# A nanobody against a Streptomyces acyl carrier protein

The starting design is a 116-residue nanobody (VHH) that sits against a mostly helical face of its target, an acyl carrier protein from Streptomyces.

Target: MTEQGITEQGVTDVLEQLLIAHSPELRDGSASVSPQARLVDLGIDSLELLSLAADIEDAFRIDIDDSDLDTAKTVADLARIVDAASGTGPA

Starting binder: QLQLVESGGGLVQAGGSLRLSCTASGSTAVMGWFRQGPGKEREFVAVIGASGSTTYYVDSVKGRFTISRDNAKNTLYLQMNSLKSEDTAVYYCAAKDAADRFRRYWGKGTRVTVSS

Predicted starting complex, target first:
């Protein structure tokens, strides 16, 4: 079950917890978290996305660029933005 | 429980201006404006971050509407200029409580009617 690195699992768990907190569809079980899940299909509108981004910034101690947020469409997109902004991304 | 009270709606001629206000009963995080026109679903208009520095607008209001906030007064504003008949709607304030940032609260709305 557990692959490696509690740190990697902990980061994924934190992002998933934040997504659940901001998505009625995830909370009521009508949707599931997956990398391909679209934010709009989770009920995350523009207010919720800005609120979620603020929570992500606090949880991961990062700053998310507004332009990156505008291009985020899926859960995987948010994970990529978090990785890049935390200084653990490519390069 | 966070309470939100909108004001400033009314009847205005096309091309005119209105300023909406929303006073919150306590400290807020993200705040925004939504609207629901006749026979339509509620739609996003504008949102502002807790510090007031980050804003985002639906394309149809860019350049005409300005969202702002005064955190000392727990008040959100929407300056609406160059109003068009399609801006006719009930405008709703939405906010997250600073202490319970996962729950969204809504005002009861203020009606804006733009006559041609």
């Amino acid at each position: 079950m557990t692959e490696q690195g509690i740190t990697e699992q902990g980061v994924t768990d934190v992002l998933e917890q934040l997504l659940i907190a901001h998505s009625p569809e995830l909370r009521d079980g009508s949707a599931s978290v997956s990398p391909q899940a679209r934010l709009v299909d989770l009920g995350i509108d523009s207010l919720e996305l800005l609120s979620l981004a603020a929570d992500i910034e606090d949880a991961f101690r990062i700053d998310i660029d507004d332009s990156d947020l505008d291009t985020a469409k899926t859960v995987a997109d948010l994970a990529r933005i978090v990785d890049a902004a935390s200084g653990t991304g490519p390069a | 429980q966070l309470q939100l009270v909108e004001s400033g709606g009314g009847l205005v001629q096309a091309g005119g201006s209105l300023r909406l206000s929303c006073t919150a009963s306590g400290s807020t995080a993200v705040m925004g404006w939504f609207r629901q026109g006749p026979g339509k679903e509620r739609e996003f208009v504008a949102v502002i971050g807790a510090s007031g520095s980050t804003t985002y607008y639906v394309d149809s209001v860019k350049g005409r509407f300005t969202i702002s906030r005064d955190n000392a007064k727990n008040t959100l504003y929407l300056q609406m200029n160059s109003l068009k008949s399609e801006d006719t709607a009930v405008y709703y304030c939405a906010a997250k409580d600073a202490a319970d940032r996962f729950r969204r609260y809504w005002g009861k709305g203020t009606r804006v009617t733009v006559s041609s």

Residues are numbered sequentially along each chain, not by an antibody scheme. The binder's V30, F34, V47 and T54 cover a hydrophobic patch formed by target L47 and L50. Binder K96, R101 and R104 form salt bridges with nearby acidic residues. Binder F44 rests against target S46, Y56 against target D70, and F102 against target A21 and H22.

Each step mutates the baseline, meaning the best design so far. All structures and changes in binding described here are predictions, not measurements.

## The charged contacts and the leucine patch

Q: Is K96R+F102R predicted to help or hurt?

A: It hurts badly. In the baseline, binder K96 lies against target L47 and pairs with E48, while binder F102 meets target A21 and H22. The variant cannot be placed reliably on the target, so its contacts are unknown. Arginine keeps lysine's charge but has a longer reach and a broader tip, which might fit poorly, though this step cannot separate the two mutations.

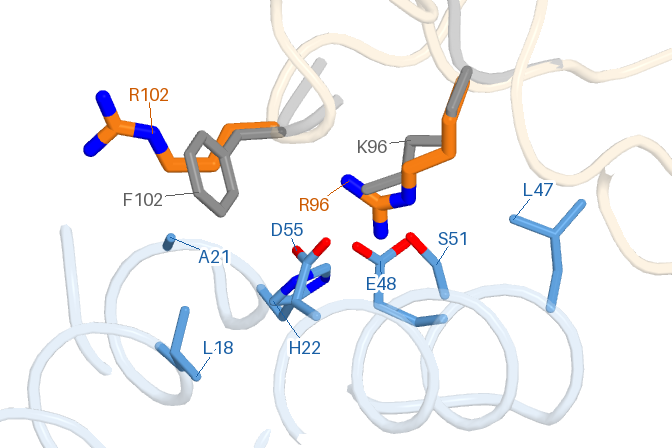
K96R+F102R laid onto the baseline pose, with old side chains in gray, new ones in orange, and target residues, including A21, H22, L47 and E48, in blue. These views use one predicted model apiece and draw its polar contacts as dashes; a bond that most other predictions lack is treated as absent in the text.

Q: In which direction does predicted binding move with I48M?

A: Nowhere; it stays about flat, and I48 is kept. Isoleucine and methionine both only graze target L50, so exchanging one hydrophobic side chain for another here probably changes little at the interface.

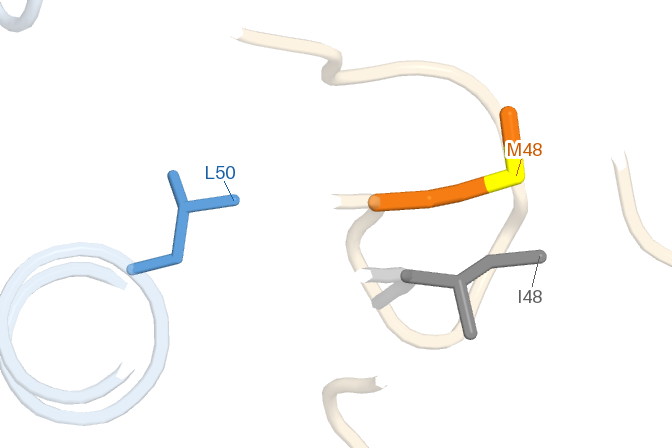
I48M beside target L50.

Q: Is G49I+R104L likely to strengthen binding?

A: No, it is predicted to weaken it greatly. Binder G49 just brushes target L50, whereas binder R104 forms salt bridges with target D45 and E48 and leans on L47. No dependable binding mode emerges for the variant. Leucine cannot make those bridges, and isoleucine adds bulk where glycine has no side chain, so either could be responsible.

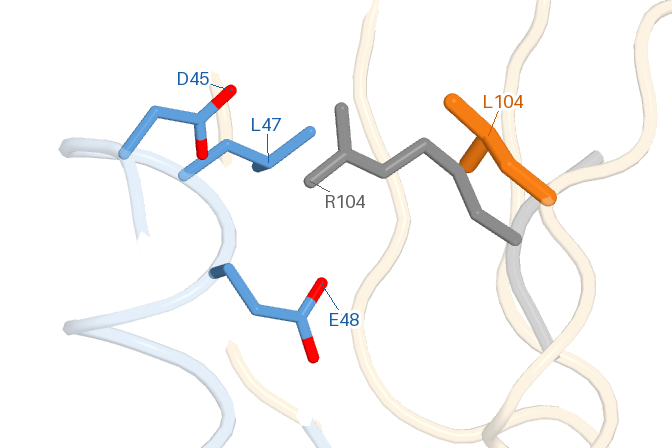
R104L with target D45, L47 and E48.

Q: Say V30H+V47W goes into the binder. Gain, loss, or no real change in predicted binding?

A: A large loss. Both binder valines touch target L47 and L50, and V30 also reaches target S51. The variant's position on the target is uncertain. Larger rings may crowd the leucine patch, but neither mutation can be blamed individually.

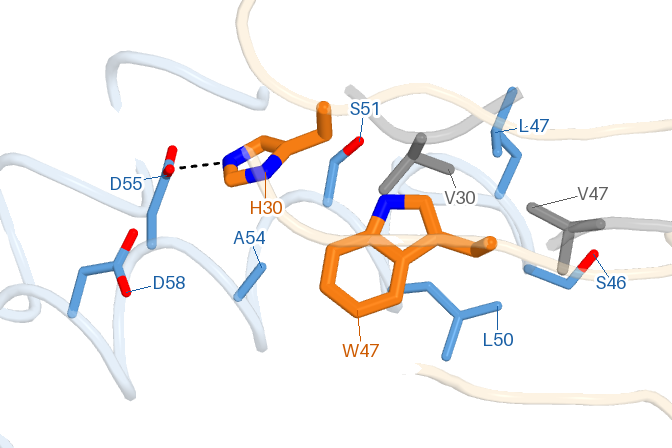
V30H+V47W among target residues including L47, L50 and S51.

## Around target D70 and L50

Q: Should Y56N+R104D be expected to help or hurt?

A: It hurts severely. The baseline sets binder Y56 against target D70 and binder R104 against target D45 and E48, while the variant has no trustworthy placement. Aspartate would bring a negative charge up to those acids, making repulsion plausible. Losing the ring at position 56 may also matter.

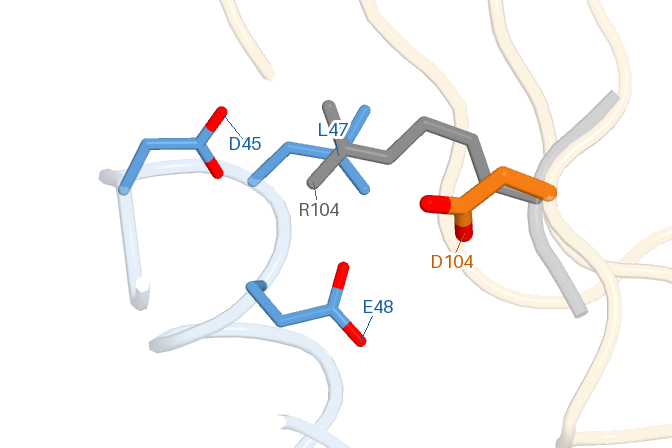
R104D laid onto the baseline pose, near target D45, L47 and E48.

Q: Which way does computed binding move with Y56W?

A: Upward, and Y56W enters the baseline. Tyrosine rests against target D70, but tryptophan lies across target S46, L49, L50 and L69. Its larger, mostly nonpolar ring system probably helps by covering leucine surface that tyrosine misses.

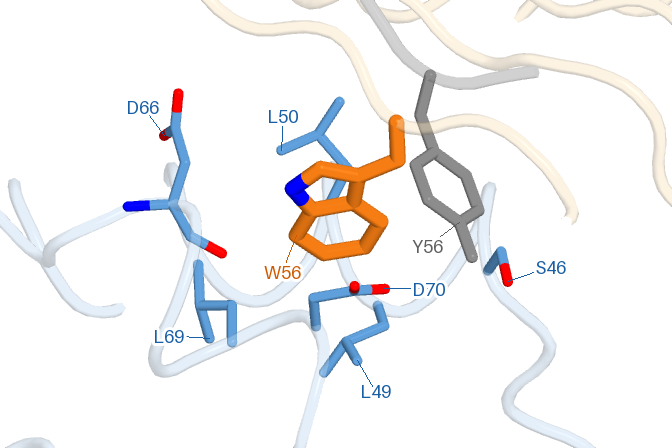
Y56W with target S46, L49, L50, L69 and D70.

Q: Is V30A+F102R likely to strengthen binding?

A: Yes, the prediction improves, and both mutations carry forward. Binder A30 keeps its contact with target L50 but gives up L47 and S51. Binder R102 meets target A21 and H22, as phenylalanine does. Elsewhere, binder V47 now reaches target S46, and binder R101 settles against target A54 and hydrogen-bonds to its backbone. Tolerance of F102R here casts suspicion on K96R in the first step, although the baselines differ.

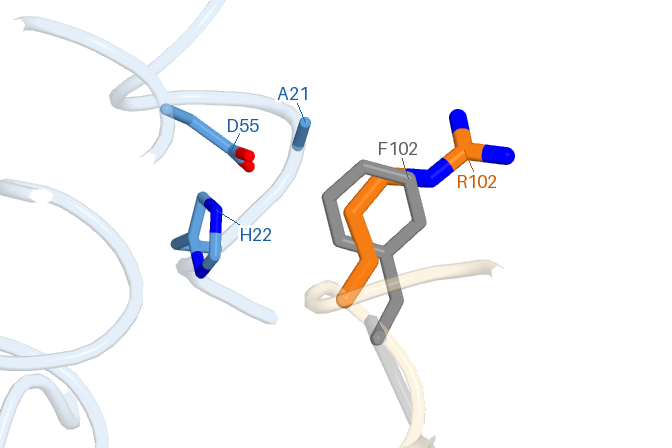
F102R near target A21, H22 and D55.

Q: Suppose the binder takes the reversal A30V. Is the prediction a gain, a loss, or no real change?

A: A loss, so A30 stays. Valine regains target L47 and S51, but binder V47 loses target S46, and binder R101 loses its backbone hydrogen bonds with target S51 and A54. This step isolates the benefit of alanine. A smaller side chain seems to let other residues sit better, even though it touches less of the target itself.

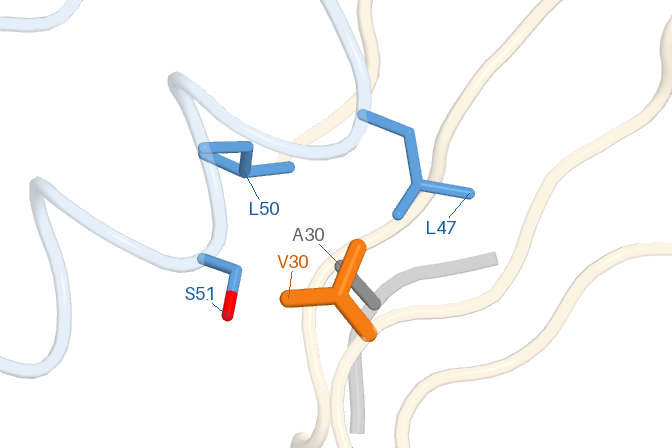
A30V against target L47, L50 and S51.

## Around target E48 and H22

Q: Does I48T+K96Q help or hurt predicted binding?

A: It hurts a great deal. Binder I48 only skims target L50, while binder K96 lies along target L47 and S51 and forms a salt bridge with E48. The variant cannot be docked with confidence. Glutamine's lack of charge is the more obvious explanation, but a polar threonine at position 48 could also disturb the nanobody's own packing.

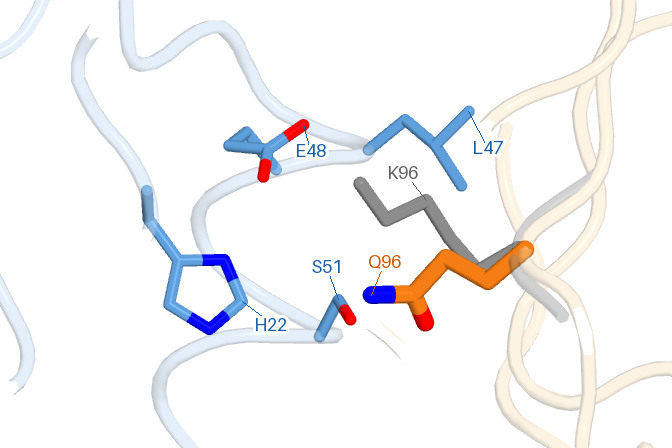
K96Q laid onto the baseline pose, with target H22, L47, E48 and S51.

Q: Where does R102T take predicted binding?

A: Upward, and T102 joins the baseline. Both side chains touch target A21 and H22, so the contacts do not explain the gain. Threonine is shorter and less flexible than arginine, and may fit this spot more easily.

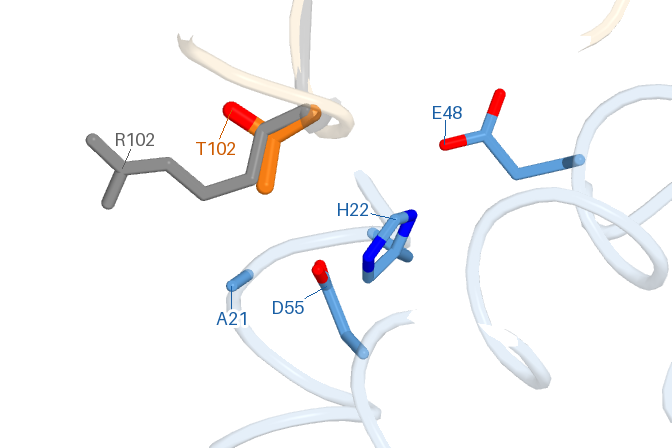
R102T near target A21, H22, E48 and D55.

Q: Is R104Y likely to tighten binding?

A: No, predicted binding falls steeply. Arginine bridges to target D45 and E48 and rests on L47, but with tyrosine no reliable complex emerges. This single mutation shows that binder position 104 matters in its own right. Tyrosine offers bulk and a hydroxyl, so the missing positive charge is the likely cause.

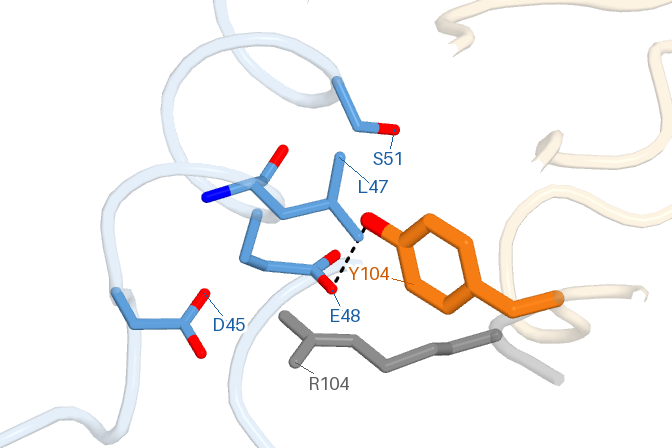
R104Y with target D45, L47, E48 and S51.

## Target L69 and the D45 and E48 pair

Q: Say the binder receives W56Y+R104F. Gain, loss, or no real change in modelled binding?

A: A heavy loss. Binder W56 now spans target S46, L49, L50, L69 and D70, and binder R104 holds target D45 and E48. How the variant would sit is unresolved. Tyrosine already trails tryptophan at position 56, and phenylalanine cannot form salt bridges, so both mutations may contribute.

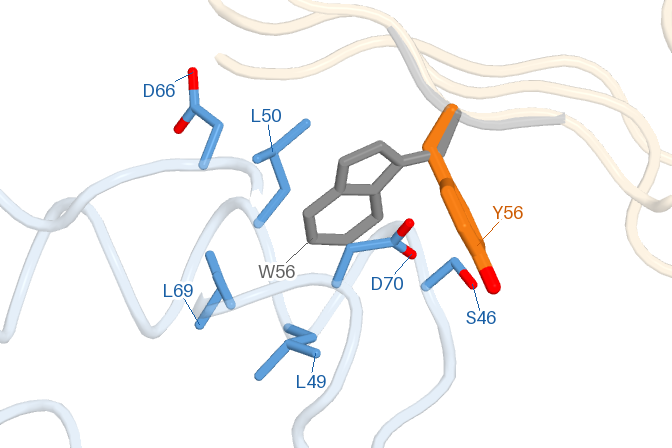
W56Y laid onto the baseline pose, with target S46, L49, L50, L69 and D70.

Q: Is R104F alone predicted to help or hurt?

A: It hurts badly, even with W56 in place, and again the binder finds no convincing position. Phenylalanine could in principle cover target L47, as arginine does, but it offers no charge to D45 and E48. Hydrophobic contact apparently cannot replace that pairing.

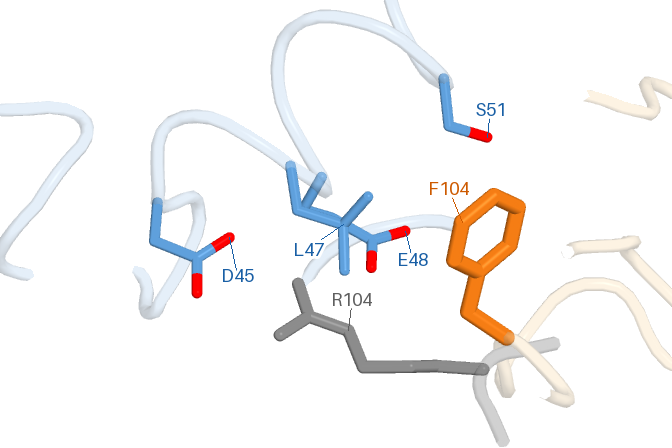
R104F with target D45, L47, E48 and S51.

Q: In which direction does predicted binding move with W56L?

A: It stays roughly level, and W56 remains. Leucine keeps target L50, L69 and D70 but lets go of S46 and L49, while binder K62 gains a salt bridge with target D70. Reaching L50 and L69, which the starting tyrosine misses, may matter more than having a ring. The new salt bridge may also offset some lost packing.

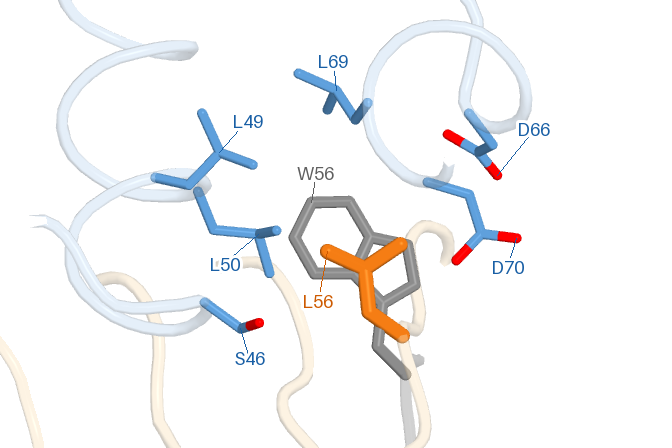
W56L with target S46, L49, L50, L69 and D70.

## Target A21, H22 and D66

Q: Is T102I likely to strengthen binding?

A: No, it is expected to weaken it. Isoleucine touches target A21 and H22 just as threonine does, leaving no clear cause in the contacts. Both side chains branch near the backbone, so the extra bulk or the missing hydroxyl may be responsible.

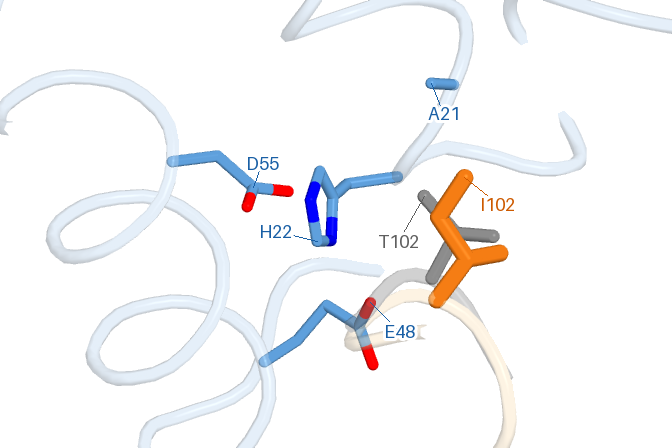
T102I near target A21, H22, E48 and D55.

Q: Suppose T54N is built into the binder. Gain, loss, or no real change in computed binding?

A: A loss. Binder T54, which touches target L50 in the starting design, now sits against target D66 and hydrogen-bonds to it. Asparagine does the same, so the contacts leave the drop unexplained. Threonine's branched shape may suit the local backbone better.

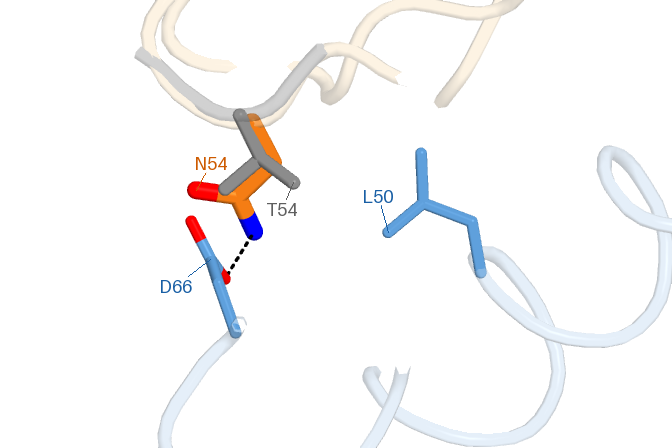
T54N beside target L50 and D66.

Q: Does T102H help or hurt in the prediction?

A: It hurts, and T102 stays. Histidine also meets target A21 and H22. Since it is polar, polarity alone seems insufficient here. Arginine, isoleucine and histidine are all larger than threonine and all fare worse, which suggests a preference for a compact side chain.

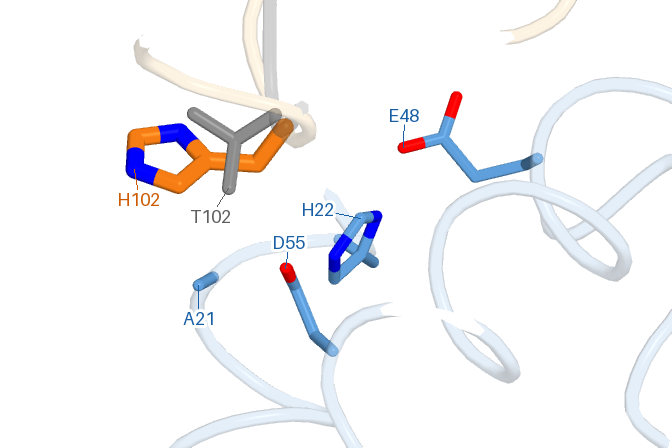
T102H near target A21, H22, E48 and D55.

## The whole interface

The best design overall is the starting binder with V30A+Y56W+F102T, and its predicted binding is far better than at the start.

Final binder: QLQLVESGGGLVQAGGSLRLSCTASGSTAAMGWFRQGPGKEREFVAVIGASGSTTWYVDSVKGRFTISRDNAKNTLYLQMNSLKSEDTAVYYCAAKDAADRTRRYWGKGTRVTVSS

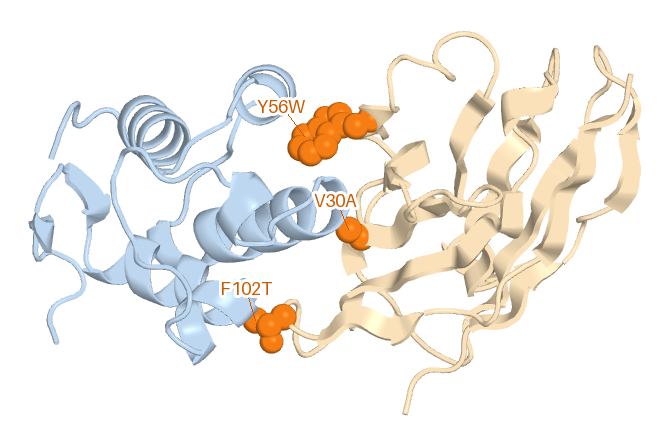
The final complex, with the target in pale blue, the binder in pale orange, and side chains that differ from the start as orange spheres.

The predictions favor a binder that covers the target's leucines and meets the surrounding acids with positive charge. The clearest requirement is arginine at binder position 104, facing target D45 and E48. Lysine at 96, paired with target E48, also looks worth keeping, though it is only ever mutated alongside another residue. Binder R101 bridges to target D55 and D58, while binder F34 and F44 cover target D45 to L47, but no step tests these positions.

Over the leucines, the predictions favor a hydrophobic side chain at binder position 56 that reaches target L50 and L69, with tryptophan and leucine about equal. Position 30 does better with alanine than valine, and V47 stays against target S46, L47 and L50. Threonine is the preferred residue among those tried at binder position 54, by target D66, and at 102, by target A21 and H22.

The binder changes to avoid, on these predictions, are removing the positive charge at 104, returning to tyrosine at 56, putting asparagine at 54, enlarging the side chain at 102, and placing bulky rings at 30 and 47 together.